# Editing an antibody Fv against a Nitrospinaceae signal transduction protein

The surface this Fv covers on its target, a signal transduction protein from Nitrospinaceae, runs from a charged helix, across a stretch of loop and strand, to another helix with exposed leucine, tyrosine and lysine side chains. VH sits mainly over the charged helix, and VL covers most of the rest. All structures and binding outcomes here are computed predictions, and none has been measured.

Target: MESIESQMTTPVINIYSEATAKEAAQLMKEKRIGSLLIKGYEGYVGIVSEKDLLYKVVGEDLPPNTVRLSSIMTESILSIEKTASSSKASILMLKYKINHLAITENDDIVGILSIKDLVHTKEKQSS

Starting design: VH: EVKLDETGGGLVQPGRPMKLSCVASGFIFKNYNMNWVRQSPEKGLEWVAQIRARSEGYETYYSDSVKGRFTISRDDSKSSVYLQMNNLRAEDMGIYYCTSYKRVNEYWGQGTLVTVSA VL: DVVMTQTPLSLPVSLGDQASISCRSSQSYEEAQINTNLHWYLQKPGQSPKLLIYKVSNRYSGVPDRFSGSGSGTDFTLKISRVEAEDLGVYFCSQTVMFETTFGGGTKLEIK

Computed backbone of the complex, before any changes:
Amino acid sequence: MESIESQMTTPVINIYSEATAKEAAQLMKEKRIGSLLIKGYEGYVGIVSEKDLLYKVVGEDLPPNTVRLSSIMTESILSIEKTASSSKASILMLKYKINHLAITENDDIVGILSIKDLVHTKEKQSS
Amino acid sequence: EVKLDETGGGLVQPGRPMKLSCVASGFIFKNYNMNWVRQSPEKGLEWVAQIRARSEGYETYYSDSVKGRFTISRDDSKSSVYLQMNNLRAEDMGIYYCTSYKRVNEYWGQGTLVTVSA
Amino acid sequence: DVVMTQTPLSLPVSLGDQASISCRSSQSYEEAQINTNLHWYLQKPGQSPKLLIYKVSNRYSGVPDRFSGSGSGTDFTLKISRVEAEDLGVYFCSQTVMFETTFGGGTKLEIK
């Protein structure tokens, strides 16, 4: 089984909480990632995902350039140590119905793991 | 002024159902996640269930102790959240509070008492 | 699962004393870390809990500045600089992980 460290996205891509949903979507497109850590004045204050953009902006018919990330972000940042197993990461994602998980090393966020990364890896291994 | 007004509590025999209601006013109800929290002498404060705002897809979540027996629902046109409680047990006894949450805003009702007695 | 442990269970004080209440999170997930959505509540007799402090250290609207919260990691503290009669009651901490909120067992602040 591949380690979380080999499957995670690094370096960590982030954006400030004052940025707009449009800017977040553009950054996600440019970097080909499904979530962003949100920086506030004193470190990370949340996470925003494609699902947040879909449900809280597009699904509410709001102009993306008028919506601040602080108003749509998920304020709970759930993380797991990079030495943990990918199956424990999968269990955690299923429990909380999240598709992305922050990865830590000594309390520092060093990467992001997506559920797509875990599923894609397992499909390749079967060949 | 914000108000959350719980009703529907009372005496119920074990194994029987009960439905709680909470009517909200003083805020834009459809934008808030809604919870039920209960309080008993034995277990203290215990989160029971949540239903998310419309913008979060009305997703529902339950504590393990009530999953499969309780159903949370909402009607945004009536500014109301409900808790259908089936197959009630002695451990479900307590005061049930309706709470609302959006970002830093949090409101609590006064509670409705649920007594489960043979 | 997360367990919130409060100490002390009972805190007798004289009016005017400083009071300090501790809350510790177990972080029951072996590798999981929980951010600091930690809150403090006061429940007076016959009332529902009232929010005092949100996200560790932020006073909720209308809460006197004699209340302060601090802490990080798994260890958090609520302090009351000078206890007044209106401060008596049961204090609860809570921690929210996504949709799930876990409450401490409570600390009763009472007169000696």
């Amino acid at each position: 089984m591949e380690s979380i460290e080999s499957q995670m996205t690094t370096p960590v891509i982030n954006i400030y909480s004052e940025a707009t949903a449009k800017e977040a979507a553009q950054l996600m497109k440019e970097k080909r990632i499904g979530s962003l850590l949100i920086k506030g004045y004193e470190g990370y204050v949340g996470i925003v995902s494609e699902k947040d953009l879909l449900y809280k902006v597009v699904g509410e018919d709001l102009p993306p350039n008028t919506v601040r990330l602080s108003s749509i972000m998920t304020e709970s940042i759930l993380s797991i140590e990079k030495t943990a197993s990918s199956s424990k990461a999968s269990i955690l994602m299923l429990k909380y119905k999240i598709n992305h998980l922050a990865i830590t090393e000594n309390d520092d966020i060093v990467g992001i793991l997506s559920i797509k990364d875990l599923v894609h890896t397992k499909e390749k291994q079967s060949s | 002024e914000v108000k959350l007004d719980e009703t529907g509590g009372g005496l119920v025999q074990p194994g029987r159902p009960m439905k709680l209601s909470c009517v909200a006013s003083g805020f834009i109800f459809k934008n808030y996640n809604m919870n039920w929290v209960r309080q008993s002498p034995e277990k203290g404060l215990e989160w029971v269930a949540q239903i998310r705002a419309r913008s979060e897809g009305y997703e529902t979540y339950y504590s393990d102790s009530v999953k499969g027996r309780f159903t949370i629902s909402r009607d945004d046109s009536k500014s109301s959240v409900y808790l259908q409680m089936n197959n009630l047990r002695a451990e479900d006894m307590g005061i049930y509070y309706c709470t609302s949450y959006k970002r830093v805003n949090e409101y609590w009702g006064q509670g409705t008492l649920v007594t489960v007695s043979a | 699962d997360v367990v919130m442990t409060q100490t002390p269970l009972s805190l007798p004080v004289s009016l005017g004393d400083q009071a300090s209440i501790s809350c510790r999170s177990s972080q029951s997930y072996e590798e999981a870390q929980i951010n600091t959505n930690l809150h403090w509540y006061l429940q007076k007799p016959g009332q529902s809990p009232k929010l005092l402090i949100y996200k560790v250290s932020n006073r909720y609207s209308g809460v006197p500045d004699r209340f302060s919260g601090s802490g990080s990691g798994t260890d958090f503290t609520l302090k009351i600089s000078r206890v007044e009669a209106e401060d008596l009651g049961v204090y609860f901490c809570s921690q929210t992980v996504m949709f799930e909120t876990t409450f401490g067992g409570g600390t009763k602040l009472e007169i000696k």

Numbering is sequential along each chain, with no antibody scheme applied. Binder residues carry VH or VL, and residues without that label are the target's. The parent sequence is the best design so far.

## 1. VL Q33->H

VL Q33, in CDR-L1, hydrogen bonds to target D107. Here's my read on VL Q33->H: probably no real difference in predicted affinity.

The D107 bond gives way to a backbone hydrogen bond with S79, so one polar contact may simply stand in for another. The parent sequence stays.

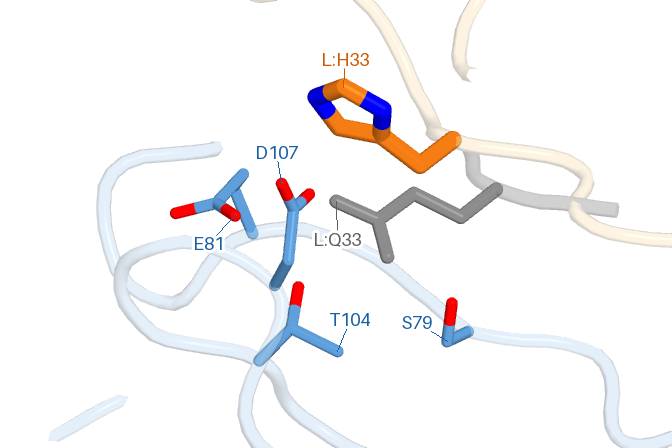
VL Q33->H near target S79, E81, T104 and D107, with the old side chain gray, the new one orange and target residues blue. Here and below, any dashes link polar atoms that lie close in one sampled model; the text follows the consensus of the predictions, so the two can differ.

## 2. VH S55->G + Y101->L

VH S55 in CDR-H2 rests against E60, while VH Y101 in CDR-H3 only grazes E75. Against the target, this pair makes for an essentially unchanged binder in the prediction.

The glycine brushes Y55 and K56, the leucine still hardly reaches E75, and the pose shifts. VH K30 gains a salt bridge to E60, and VH K102 takes over bonds to S70 and E75 from other binder residues, while VH Y61 leaves K97. These changes plausibly cancel. Neither edit is kept.

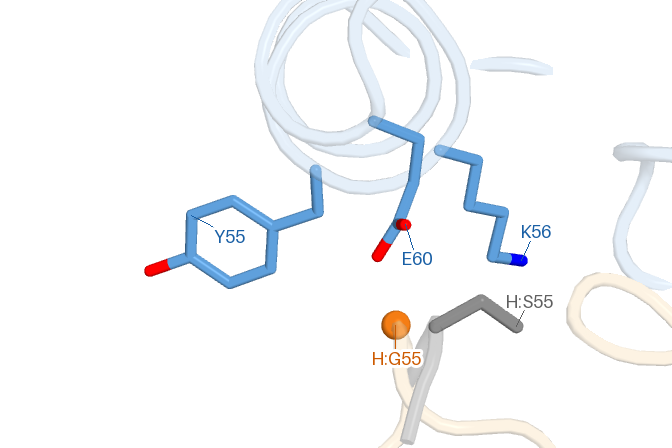
VH S55->G beside target Y55, K56 and E60.

## 3. VH E56->Q + E59->Y

Both CDR-H2 glutamates meet target lysines: VH E56 lies against K56, and VH E59 forms a salt bridge with K51. The modelling says these edits likely make the binder far looser than the parent sequence.

No reliable pose emerges. Removing two negative charges opposite lysines is a reasonable explanation, though I can't divide the blame. Both edits are dropped.

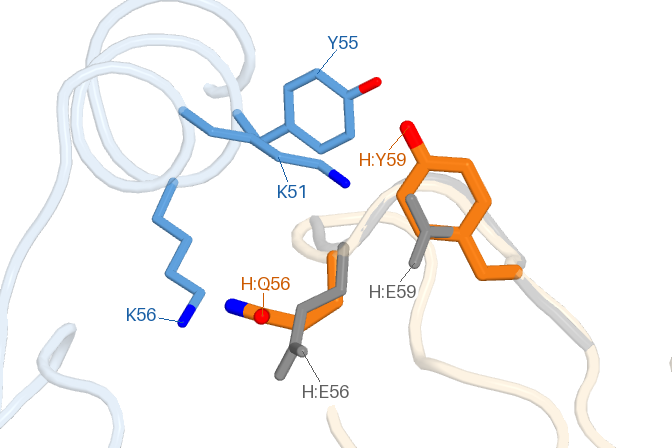
VH E56->Q + E59->Y laid onto the earlier design's pose, with target K51, Y55 and K56.

## 4. VL F99->M

VL F99, in CDR-L3, sits against target Y96. My read on VL F99->M: probably a large loss in predicted affinity.

The mutant cannot be placed with confidence. Methionine is hydrophobic too, so I suspect this site needs the flat, rigid shape of the phenyl ring. The phenylalanine stays.

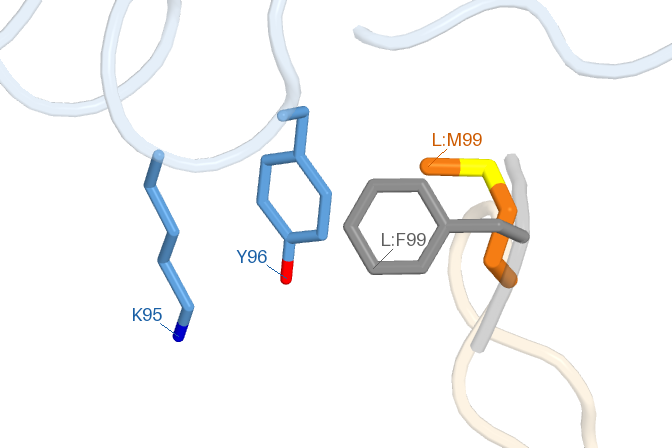
VL F99->M beside target K95 and Y96.

## 5. VL M98->A

Next door, VL M98 also leans on Y96. Against the target, VL M98->A makes for a better predicted binder.

Alanine keeps the Y96 contact and adds a backbone hydrogen bond with S76. Elsewhere, VL I34 now meets I77 through both packing and a backbone-to-backbone bond, and VH R103 settles against S70. Trimming a long side chain may let CDR-L1 seat closer to the target strand. This mutant becomes the parent sequence.

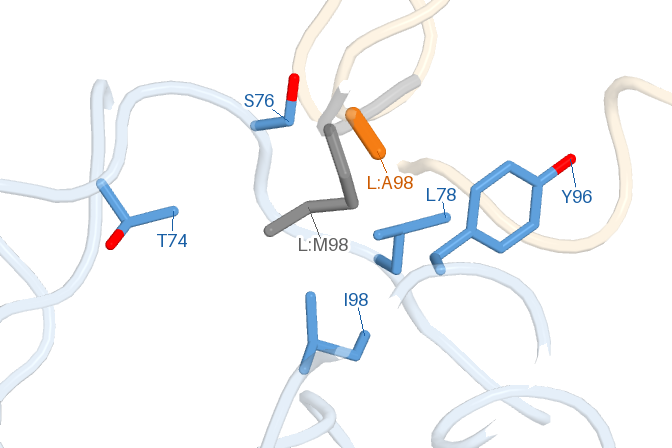
VL M98->A among target T74, S76, L78, Y96 and I98.

## 6. VL E31->I

VL E31 in CDR-L1 makes only glancing contact with S79. Isoleucine is predicted to leave the binder neither tighter nor looser than the parent sequence.

The new side chain reaches L92. That is a sensible hydrophobic pairing, but perhaps too small a gain to matter, and the edit is not carried forward.

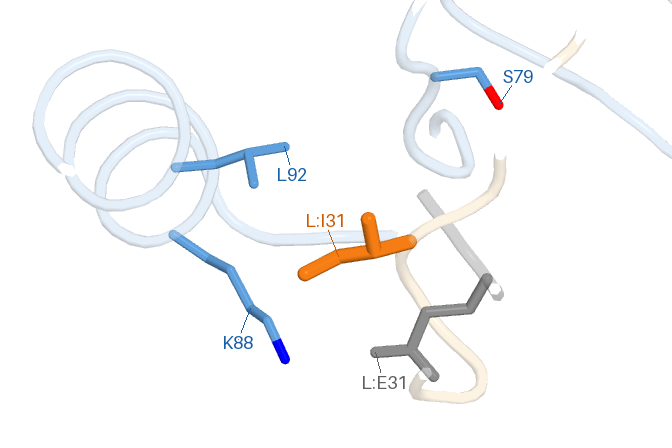
VL E31->I near target S79, K88 and L92.

## 7. VL N35->G + N37->M

In CDR-L1, VL N35 hydrogen bonds to the backbone of E75 and I77 and touches I77, while VL N37 skims E75 and S76. Here's my read on the pair: probably a large loss in computed affinity.

There is no trustworthy pose to inspect. Glycine removes the amide that can bond to the target backbone and also makes the loop more flexible, but the methionine could contribute too. The parent sequence stands.

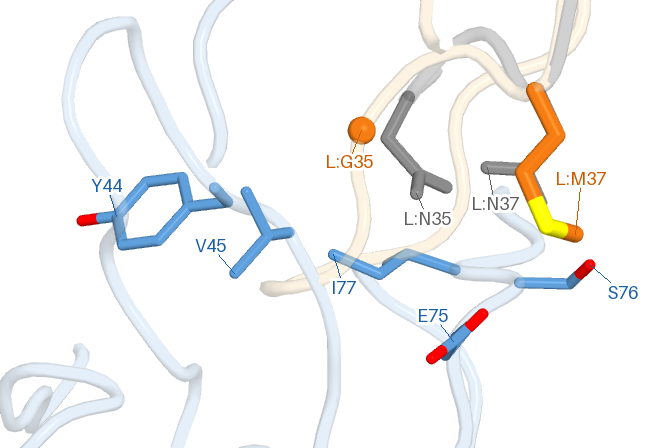
VL N35->G + N37->M laid onto the earlier design's pose, with target Y44, V45, E75, S76 and I77.

## 8. VL A32->K + I34->F

These CDR-L1 residues pair their backbones with a target strand, VL A32 with S79 and VL I34 with I77. The isoleucine also nestles against I77, S79 and I109. Against the target, the two edits make for a better binder as modelled.

Both backbone pairings survive. The lysine adds a salt bridge to D107 and further backbone bonding with S79, and the phenylalanine extends the packing to T104. Elsewhere, VL E30 pairs with the E81 backbone, and salt bridges form from VH E59 to K51 and VL D1 to K95, though some contacts go, including the VL N35 bond to I77.

A matched charge and a better-covered hydrophobic patch could both help, and neither is tested alone. Both edits enter the parent sequence.

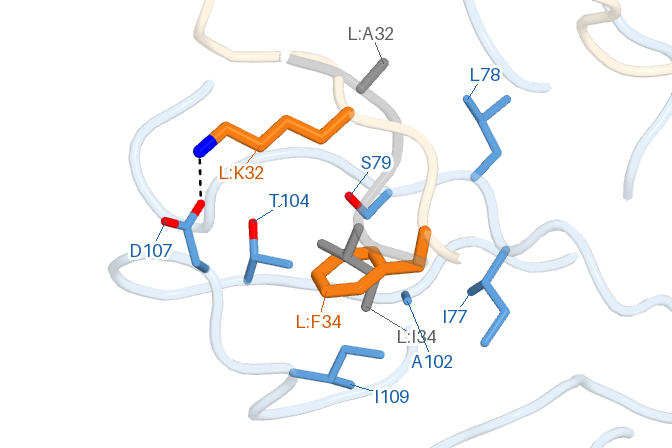
VL A32->K + I34->F with target I77, L78, S79, A102, T104, D107 and I109.

## 9. VH R54->H + VL E30->N

VH R54 in CDR-H2 forms a salt bridge with E60. VL E30 in CDR-L1 forms one with K88 and pairs with the E81 backbone. These edits likely make a looser binder than the parent sequence, going by the prediction.

Histidine manages a hydrogen bond to E60, and asparagine makes a backbone hydrogen bond with S79. The pose shifts, with VL E31 leaving K88 and L92 for S76. Giving up a charge pair on each chain is the probable cost, and neither edit is retained.

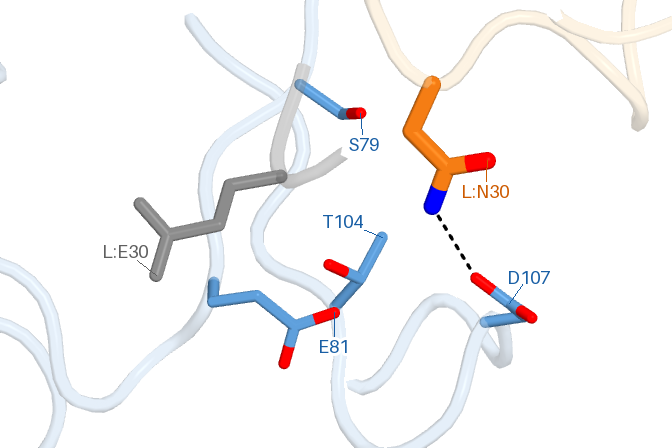
VL E30->N, with the old binder laid onto the new pose, near target S79, E81, T104 and D107.

## 10. VH S55->N + VL V97->A

VH S55 touches K56 and E60, and VL V97 in CDR-L3 lies against L78 and Y96. My read on this mutant: probably a loss in predicted affinity.

Asparagine keeps the serine's partners, but alanine holds only Y96. VL E31 also loses its grip on K88, although VH E56 gains a salt bridge to K56. I suspect the lost hydrophobic contact with L78, but the edits are not separated. Both are discarded.

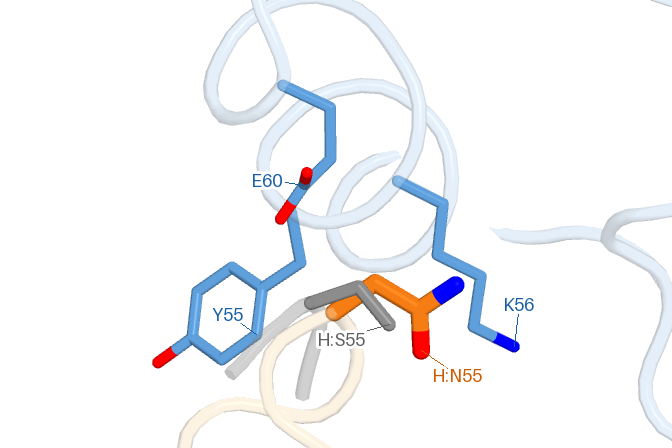
VH S55->N beside target Y55, K56 and E60.

## 11. VL N35->Y + F99->Y

In this parent, VL N35 bonds to the backbone of V45 and E75, and VL F99 contacts Y96 and K97. Against the target, the two tyrosines make for a far worse predicted binder.

VL Y35 bonds to the Y44 backbone and presses against Y44, V45 and I77. VL Y99 bonds to the K95 backbone and keeps Y96. Meanwhile, contacts with K51, E81 and K88 disappear. The extra bulk may win local contacts while disturbing the wider fit. The parent sequence is unchanged.

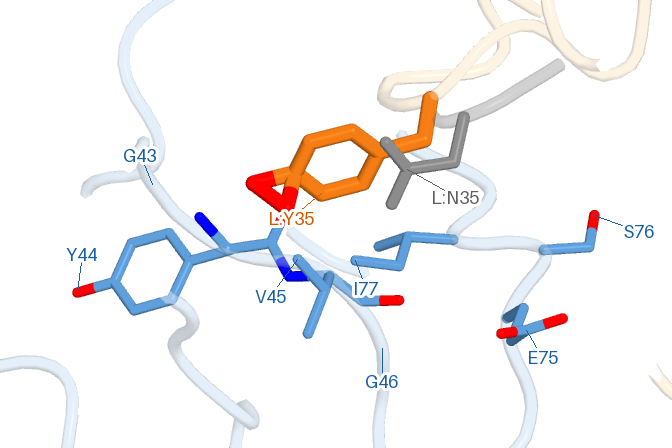
VL N35->Y among target G43, Y44, V45, G46, E75, S76 and I77.

## 12. VH R54->L + E56->I

VH R54 pairs its charge with E60, and VH E56 rests on K56. These edits are expected to make the binder much looser than the parent sequence.

The prediction settles on no dependable pose. Hydrophobic side chains offer this helix no countercharge, which fits the losses in the other mutants that remove CDR-H2 charges. Neither edit goes forward.

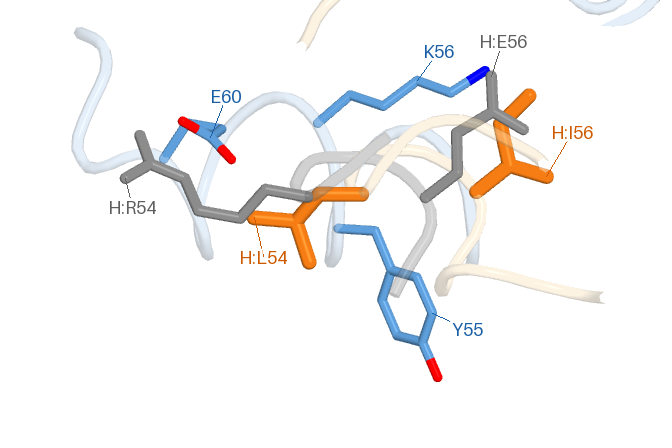
VH R54->L + E56->I near target Y55, K56 and E60.

## 13. VL S28->N + F99->L

VL S28 in CDR-L1 just brushes K88, while VL F99 lies against Y96 and K97. Here's my read: probably a large drop in modelled affinity.

The pose is too uncertain to give contacts. Losing the ring is my main suspect, given mutant 4, though the asparagine is not cleared. Both edits are left behind.

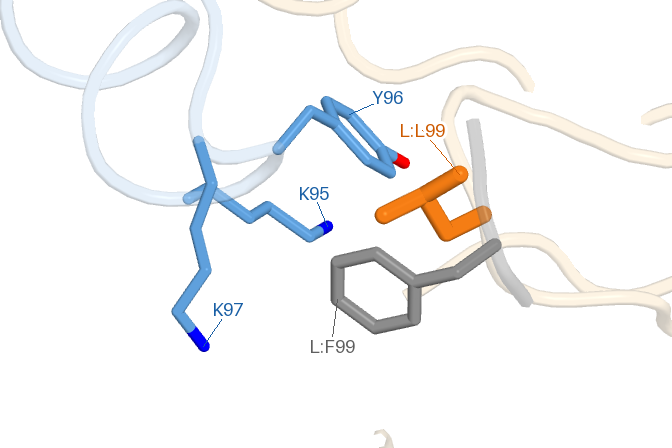
VL F99->L laid onto the earlier design's pose, with target K95, Y96 and K97.

## 14. VL V97->I + A98->S

VL V97 contacts L78 and Y96, and VL A98 contacts Y96. Against the target, this CDR-L3 pair makes for a better binder by computation.

Isoleucine meets the same partners with one more carbon. Serine stays against Y96 and adds a hydrogen bond to its backbone, while VH S55 loses packing with K56 and VL K55 with E75. Fuller hydrophobic contact, the new bond, or both could explain the gain. This is the new parent sequence.

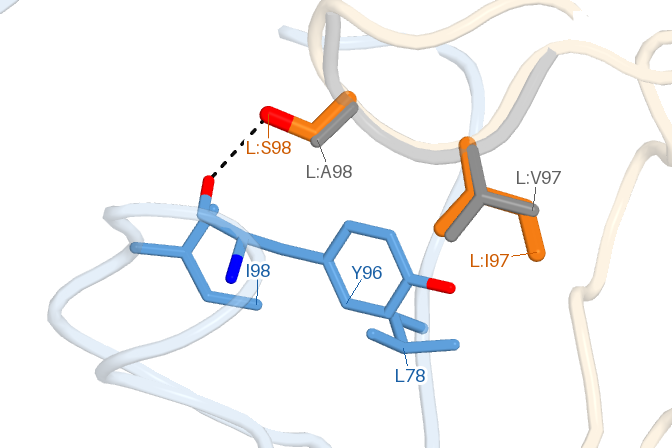
VL V97->I + A98->S with target L78, Y96 and I98.

## 15. VH R103->K + VL S98->A

VH R103 in CDR-H3 bonds to the backbone of S70 and S71, touches S71 and forms a salt bridge with E75. VL S98 touches Y96 and bonds to its backbone. The edits likely leave predicted binding neither tighter nor looser than the parent sequence's.

Lysine keeps S70 and E75, and alanine keeps the Y96 packing without the hydrogen bond. That bond looks dispensable, hinting that the isoleucine matters more in mutant 14, though the comparison is indirect. The parent sequence stays.

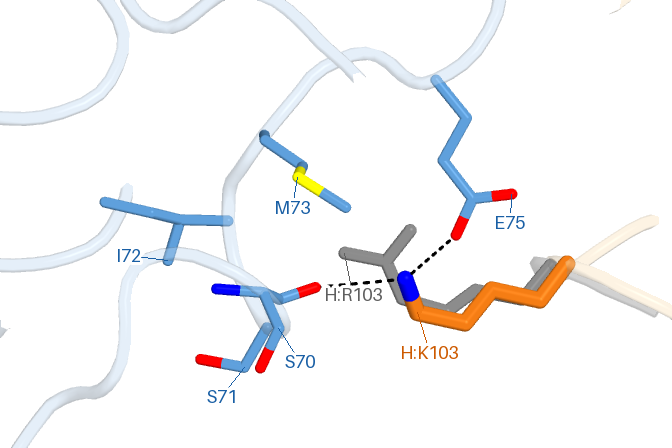
VH R103->K near target S70, S71, I72, M73 and E75.

## 16. VL E30->D

VL E30 pairs with the E81 backbone and forms a salt bridge with K88. My read on VL E30->D: probably no real change in computed affinity.

Aspartate preserves both interactions and also rests against E81, so the acid's length seems unimportant. The glutamate is retained.

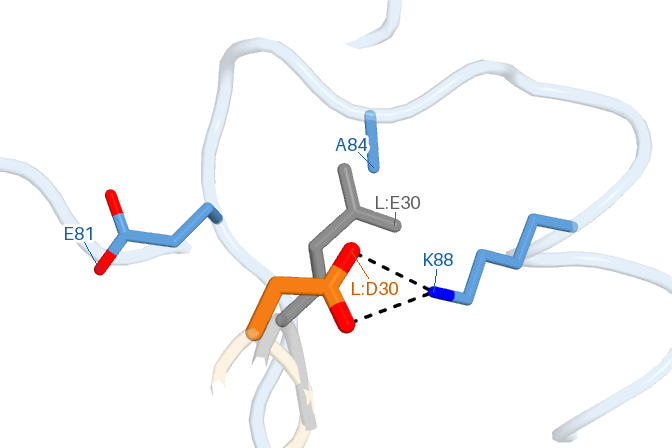
VL E30->D beside target E81, A84 and K88.

## 17. VH R103->K

This time VH R103, with its contacts to S70, S71 and E75, changes alone. Against the target, lysine makes for a binder predicted to be about the same.

Only the E75 salt bridge remains, suggesting that arginine's bonds to the target backbone add little beyond its charge. The edit is not adopted.

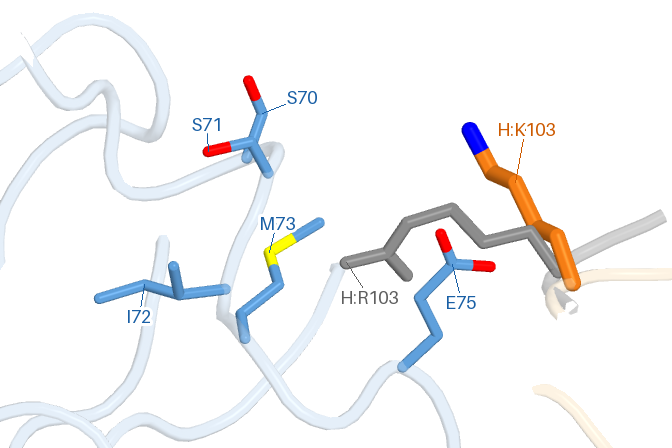
VH R103->K with target S70, S71, I72, M73 and E75.

## The overall best, and what this target wants

The best design is mutant 14, which differs from the start by VL A32->K + I34->F + V97->I + M98->S. It is predicted to bind far better than the starting design, with moderate confidence in the modelled interface.

Final design: VH: EVKLDETGGGLVQPGRPMKLSCVASGFIFKNYNMNWVRQSPEKGLEWVAQIRARSEGYETYYSDSVKGRFTISRDDSKSSVYLQMNNLRAEDMGIYYCTSYKRVNEYWGQGTLVTVSA VL: DVVMTQTPLSLPVSLGDQASISCRSSQSYEEKQFNTNLHWYLQKPGQSPKLLIYKVSNRYSGVPDRFSGSGSGTDFTLKISRVEAEDLGVYFCSQTISFETTFGGGTKLEIK

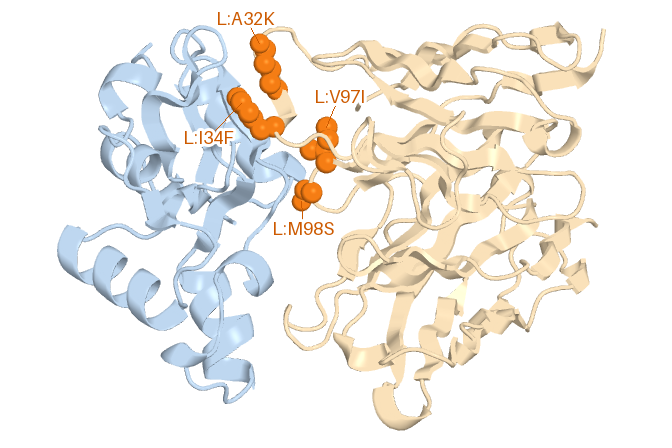
The whole final complex, target pale blue and binder pale orange, with side chains that differ from the start as orange spheres.

The predictions favor a CDR-L1 that pairs its backbone with target I77, S79 and E81. Along it, they favor an acid at VL 30 facing K88 and, as a pair, lysine at VL 32 for D107 with phenylalanine at VL 34 over I77, T104 and I109. Keeping VL N35 looks prudent, although both unfavorable replacements come with a second edit. VL 31 and VL 33 each tolerate the one substitution tried.

Around target Y96, the preference is for a branched hydrophobic residue at VL 97 that reaches L78, a small residue at VL 98, and phenylalanine at VL 99. On VH, the predictions favor matched charges: VH R54 opposite E60, VH E56 and VH E59 near K56 and K51, and either arginine or lysine at VH 103 for E75.

They argue against stripping charge from CDR-H2, restoring the long methionine at VL 98, or replacing VL F99.